A phenylalanine on a loop of the target, a TfoX N-terminal domain-containing protein from Hyphomicrobiales, lies against two helices of a 63-residue minibinder. All structures and binding outcomes here come from computation, and none from experiment.

Target: MLSQGELDDLFCAFGPVRTRPMFGGGGLYADGLMFAIDVDDCIFLKADSSLAEELERRGCRRFAYLARGREVKLNFWSVPEDALDAPEEMARLAHAALAYARSVAEQKARSGKARSSRPHKPPR

Starting binder: MSYYERLAREEIRRLGLSKRRGLREEVLREVRENEEILRSMSREEVIGVIDMVIDRREAAEAQ

Backbone model:
């Protein structure tokens, strides 16, 4: 997992990034939202279809793991290598990922799974 | 028990690993400690992460 200093360098044009350990790697947070993951020192960005298409065209890979004959795919795509040395490009990609993370969180809240009100029996 | 812990227990049972108590407890702990991350994912993504955690822990115990 990348150190806080390494993350600060990579995301210096984006803004502060907080990490939380997860599943042998790390979740990367901005504005309280997980926008990326760090698995084996490789950063994967949370990507909607538009960002995923861009990253795919740039030769990036979607996170995939083969577990017990089942392929596990997540909507996270690796950062292009040229962004690792380009803070403004990294910031552009990170902002796109954060925007998607925000939209996912908002969609989850609207599905009625959020604890905005107490569930109870319907009136009859 | 949280929704994510329930998903993990169901997945452990589906994979036939219910008798592996040490494995089960480690997987449930990882899920419980990382629920904030899982809340940002779809149900399919959550199940996928649970499967990855199970596989990683099973490989470690075989060591």
């Amino acid at each position: 997992m990348l150190s806080q200093g390494e993350l600060d360098d990579l995301f210096c044009a984006f803004g502060p990034v907080r990490t939380r350990p997860m599943f042998g790697g790390g979740g990367l947070y901005a504005d309280g939202l997980m926008f990326a993951i760090d698995v084996d020192d490789c950063i994967f960005l949370k990507a909607d279809s538009s960002l995923a298409e861009e990253l795919e065209r740039r030769g990036c890979r979607r996170f995939a793991y083969l577990a017990r004959g089942r392929e596990v795919k997540l909507n996270f795509w690796s950062v292009p290598e040229d962004a690792l040395d380009a803070p403004e490009e990294m910031a552009r990609l990170a902002h796109a990922a954060l925007a998607y993370a925000r939209s996912v969180a908002e969609q989850k809240a609207r599905s009625g799974k959020a604890r905005s009100s107490r569930p109870h029996k319907p009136p009859r | 028990m949280s929704y994510y812990e329930r998903l993990a227990r169901e997945e452990i049972r589906r994979l036939g690993l219910s008798k592996r108590r040490g494995l089960r407890e480690e997987v449930l702990r990882e899920v419980r400690e990382n629920e904030e991350i899982l809340r940002s994912m779809s149900r399919e993504e959550v199940i996928g992460v649970i499967d990855m955690v199970i596989d990683r822990r099973e490989a470690a115990e075989a060591q």

That residue is target Phe23, surrounded by binder Glu30, Asn34 and Leu38 on helix 2 and Val49 and Val53 on helix 3. Acidic binder side chains also form salt bridges with target Arg20, Arg68 and Arg70. Every edit below is to the binder.

Per the model, p.Asp55His moves binding downward from the starting design. On helix 3, Asp55 hydrogen-bonds to target Tyr65 and rests against Tyr65 and Ala67. The histidine variant cannot be placed reliably, so there are no new contacts to explain the loss. Asp55 stays.

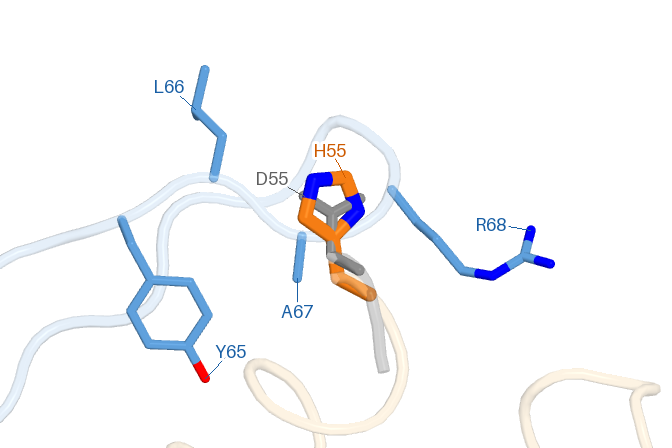
The p.Asp55His site, with the old side chain in gray, the new one in orange and target Tyr65, Leu66, Ala67 and Arg68 in blue. These views use one predicted model apiece and draw its polar contacts as dashes; the discussion ignores those that don't recur across predictions.

Computed against the starting design, p.Glu45Asp is positive for binding. Glu45, on helix 3, touches target Leu74 and hydrogen-bonds to the backbone of target Asn75. Aspartate keeps both contacts, adds a hydrogen bond to Asn75 and lies against target Asn75 and Phe76. Being one methylene shorter probably lets it fit this loop more closely, although contacts also shift elsewhere. The edit is carried forward.

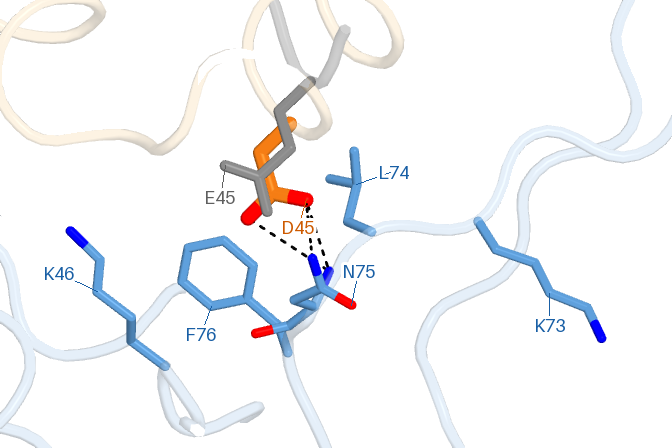
The p.Glu45Asp site with target Leu74, Asn75 and Phe76.

Predicted binding under p.Arg39Pro is impaired relative to the best design so far. The backbone of Arg39, on helix 2, hydrogen-bonds to target Lys108, whereas proline only grazes target Val104, Ala105 and Lys108. Its ring may distort the helix and displace that backbone contact. Arg39 stays.

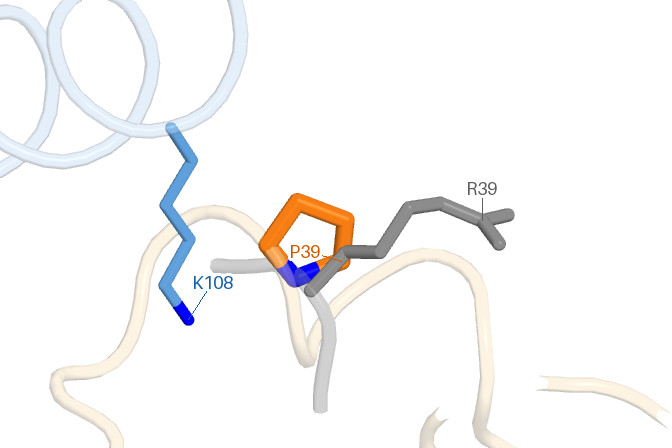
The p.Arg39Pro site with target Lys108.

The binder bearing p.Arg56Lys is expected to stick about as well as the best design so far. This helix 3 position keeps its positive charge and trades contact with target Phe23 for target Tyr65, apparently an even exchange. The edit is not kept.

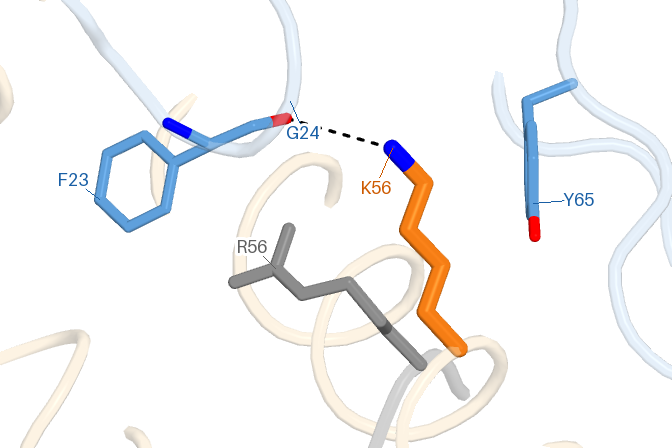
The p.Arg56Lys site with target Phe23, Gly24 and Tyr65.

After p.Glu44Gln, modelled binding moves neither up nor down. Glu44, in the loop before helix 3, has a salt bridge to target Arg62 and a hydrogen bond to target Asn75. Glutamine makes no lasting contact, which suggests that those interactions contribute little. Glu44 remains.

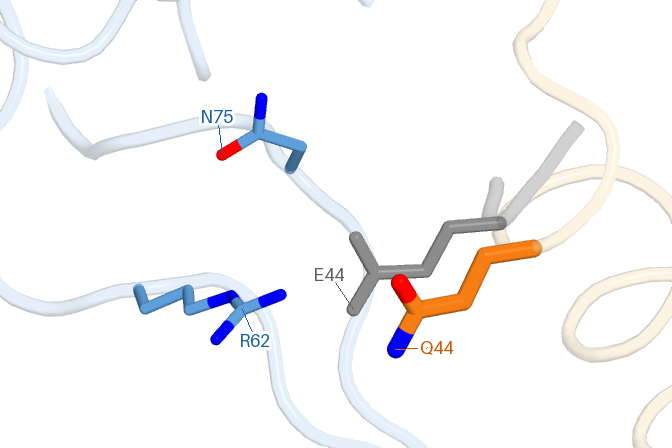
The p.Glu44Gln site with target Arg62 and Asn75.

For p.Ser40Gln, the computed outcome against the best design so far is positive. Ser40, on helix 2, hydrogen-bonds through its backbone to target Lys46. Glutamine keeps that bond and reaches target Met34, lying against it and hydrogen-bonding to its backbone. The longer reach seems to outweigh the contacts lost at binder Ile37 and Met41. The edit is carried forward.

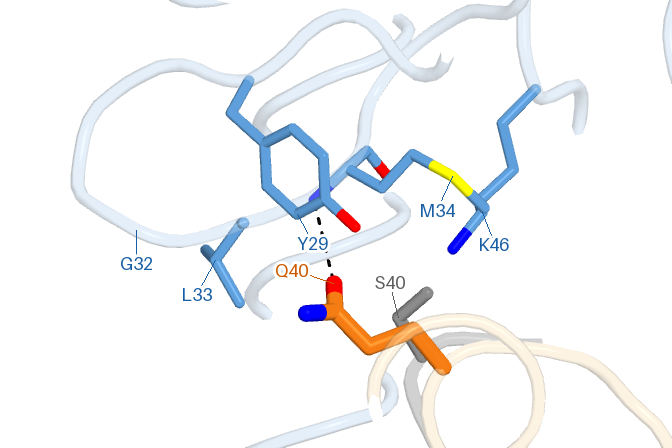
The p.Ser40Gln site with target Tyr29, Met34 and Lys46.

Binding under p.Met41Phe is predicted to improve. Met41, in the loop after helix 2, touches target Met22 and Met34. Phenylalanine retains both, adds target Phe76 and restores a backbone hydrogen bond to target Lys108, while binder Gln40 gains contact with target Tyr29. The rigid ring plausibly fills this hydrophobic patch more fully. Phe41 joins the best design so far.

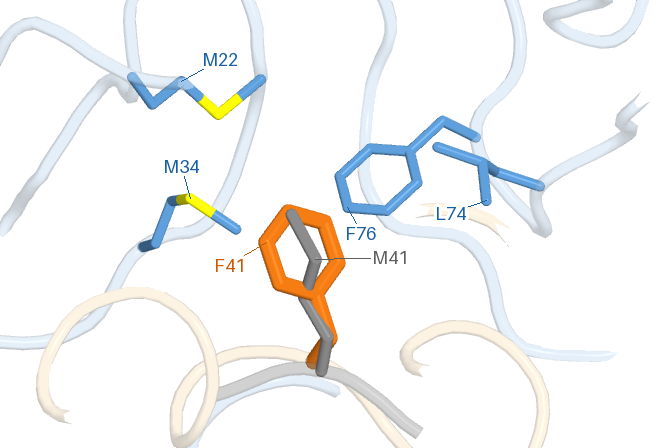
The p.Met41Phe site with target Met22, Met34, Leu74 and Phe76.

With p.Gln40Lys, the binder is expected to stick far worse than the best design so far. Lysine still touches target Met34 and keeps the backbone bond to target Lys46, but loses the contact with target Tyr29 and the hydrogen bond to the Met34 backbone. It cannot accept a hydrogen bond as an amide can, and its charge may be unwelcome near Lys46. Gln40 stays.

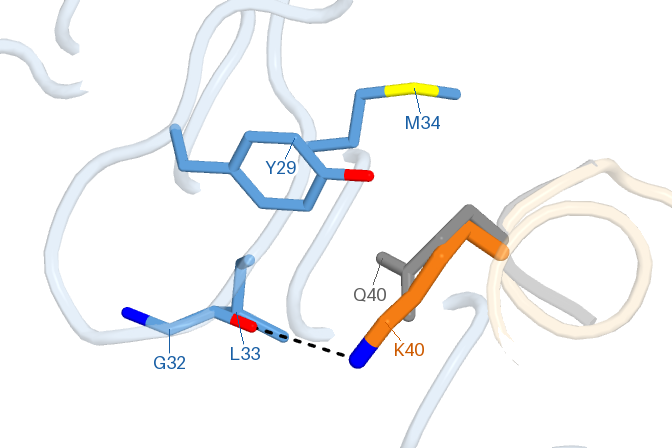
The p.Gln40Lys site with target Tyr29, Gly32, Leu33 and Met34.

Per the model, p.Asp55Pro sends binding sharply downward. Asp55 by now hydrogen-bonds to both target Tyr65 and the backbone of target Arg68. Proline loses these bonds and touches only target Ala67. Lacking a backbone amide hydrogen, it probably disrupts helix 3 as well. The edit is dropped.

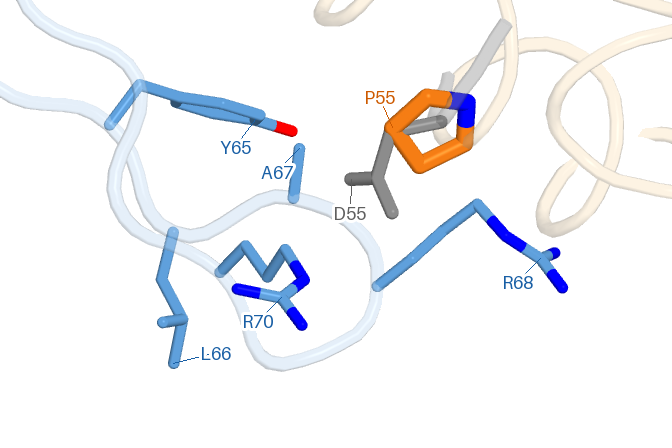
The p.Asp55Pro site with target Tyr65, Ala67 and Arg68.

Computed against the best design so far, p.Leu15Ile is flat for binding. Leu15, on helix 1, leans on target Arg70, while isoleucine only brushes target Arg68 and Arg70. Binder Leu17 picks up contact with Arg68, which may compensate. Leu15 remains.

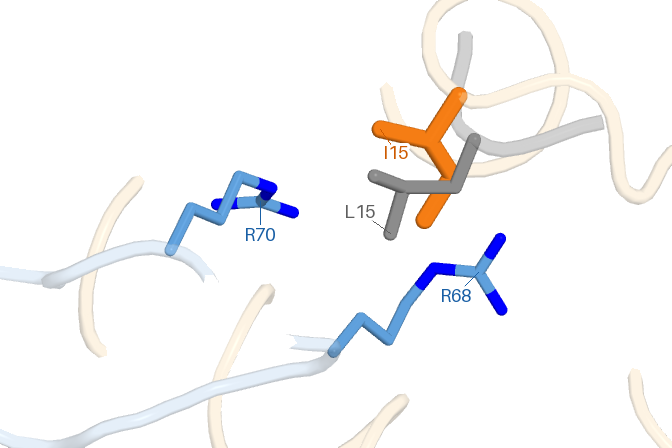
The p.Leu15Ile site with target Arg68 and Arg70.

Predicted binding under p.Val53Ile is preserved. Val53, on helix 3, sits against target Phe23. Isoleucine, though larger, makes only glancing contact, and binder Glu30 also loses touch with the ring. The contacts do not explain why these losses are tolerated. Val53 stays.

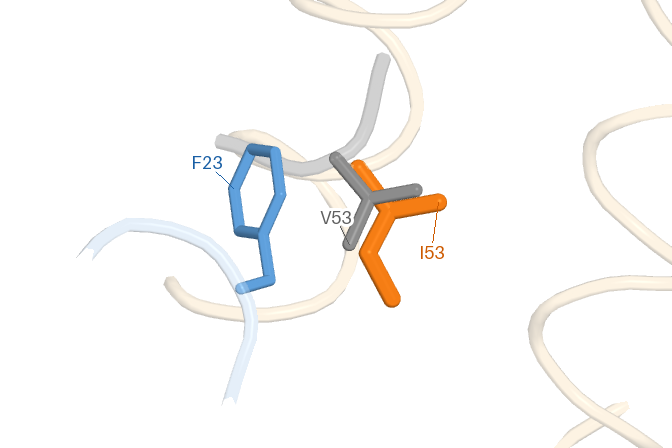
The p.Val53Ile site with target Phe23.

The binder bearing p.Asp55His, now alongside the retained edits, is modelled to stick about as well as the best design so far. Histidine keeps the hydrogen bond to target Tyr65 and the packing against Tyr65 and Ala67, losing the bond to the target Arg68 backbone. The contrast with its earlier result suggests that the effect depends on the rest of the binder, or reflects the uncertain earlier structure. Asp55 is retained.

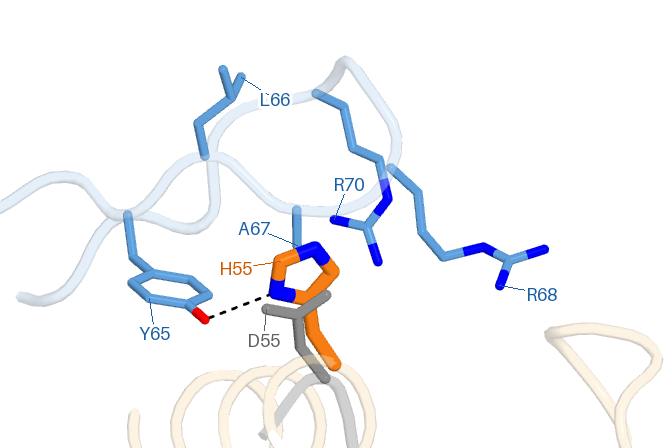
The p.Asp55His site with target Tyr65, Ala67, Arg68 and Arg70.

After p.Glu44Ser, modelled binding stays about level. Serine gives up the glutamate's hydrogen bond to target Asn75 and scarcely reaches that residue. As with glutamine, the result implies that this loop side chain matters little. The edit is not kept.

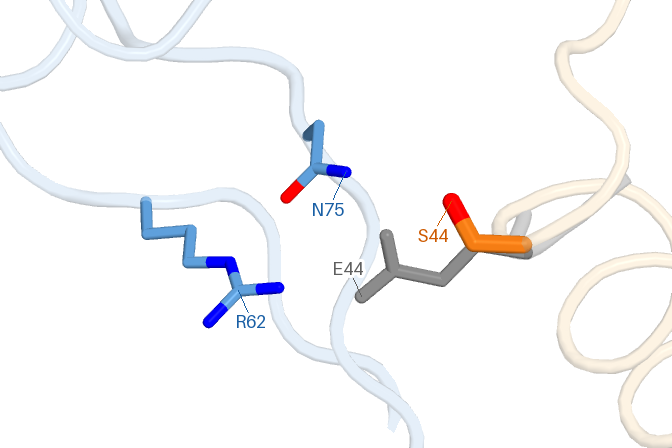
The p.Glu44Ser site with target Arg62 and Asn75.

For p.Asp45Leu, the computed outcome against the best design so far is strongly negative. Asp45 hydrogen-bonds to both the side chain and the backbone of target Asn75. Leucine has a similar branched shape, but its side chain can form neither bond. That is a likely cause, though the variant yields no dependable structure to check. Asp45 stays.

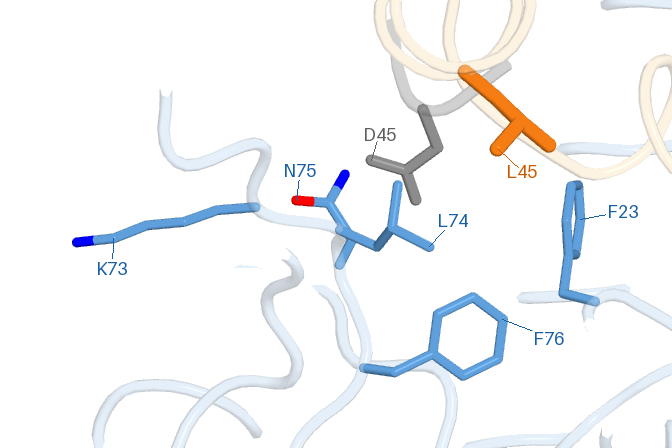
The p.Asp45Leu site with target Leu74, Asn75 and Phe76.

Binding under p.Arg56Met is predicted to improve. Arg56 touches only target Phe23, whereas methionine spans target Phe23, Gly24 and Tyr65. A flexible, uncharged chain seems to suit the space between the two rings, where arginine and lysine each reach just one. The edit is carried forward.

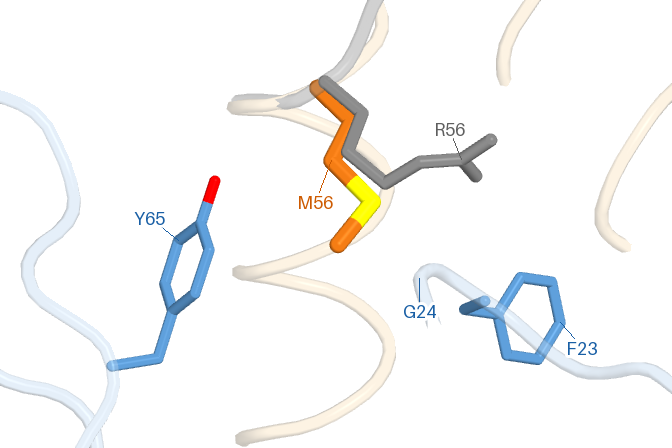
The p.Arg56Met site with target Phe23, Gly24 and Tyr65.

With p.Leu15Tyr, the binder is expected to hold on about as well as the best design so far. Contact at this position moves from target Arg70 to target Arg68, which binder Leu17 now also touches. The larger ring appears to relocate the packing without strengthening it. Leu15 remains.

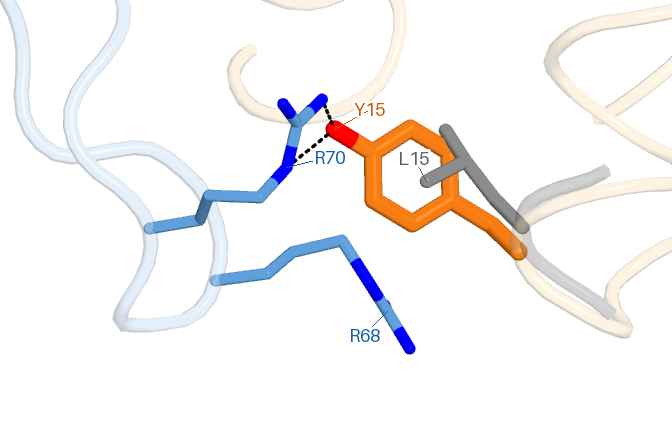
The p.Leu15Tyr site with target Arg68 and Arg70.

The best design overall carries p.Ser40Gln/p.Met41Phe/p.Glu45Asp/p.Arg56Met. It is predicted to bind far better than the start, and its interface is modelled with confidence.

Final binder: MSYYERLAREEIRRLGLSKRRGLREEVLREVRENEEILRQFSREDVIGVIDMVIDMREAAEAQ

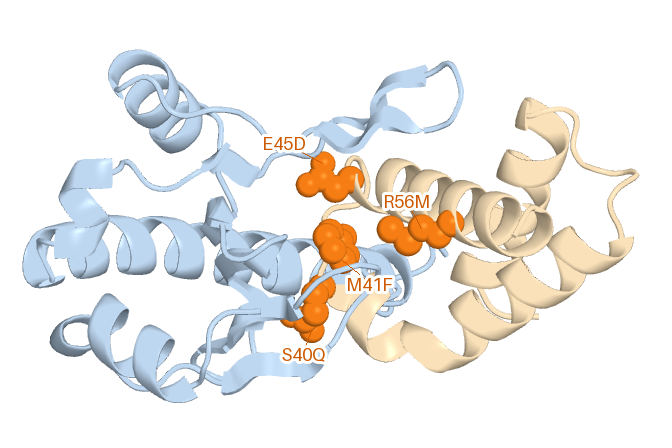
The whole final complex, with the target in pale blue, the binder in pale orange and the side chains that differ from the start as orange spheres.

For this target, the predictions favor hydrophobic packing combined with well-placed hydrogen bonds. Binder Leu38, Val49 and Val53 gather around target Phe23, and a flexible nonpolar chain at binder position 56 links that ring to target Tyr65. An aromatic residue at binder position 41 covers target Met22, Met34 and Phe76. The favored polar groups on the binder are a long neutral amide at 40 for the target Met34 backbone, a short carboxylate at 45 for target Asn75, and a hydrogen-bonding partner at 55 for target Tyr65, where aspartate is more dependable than histidine.

The predictions disfavor proline at binder helix positions 39 and 55, lysine at 40 and leucine at 45. Binder positions 15, 44 and 53 accept the replacements tried, with no clear change in predicted binding.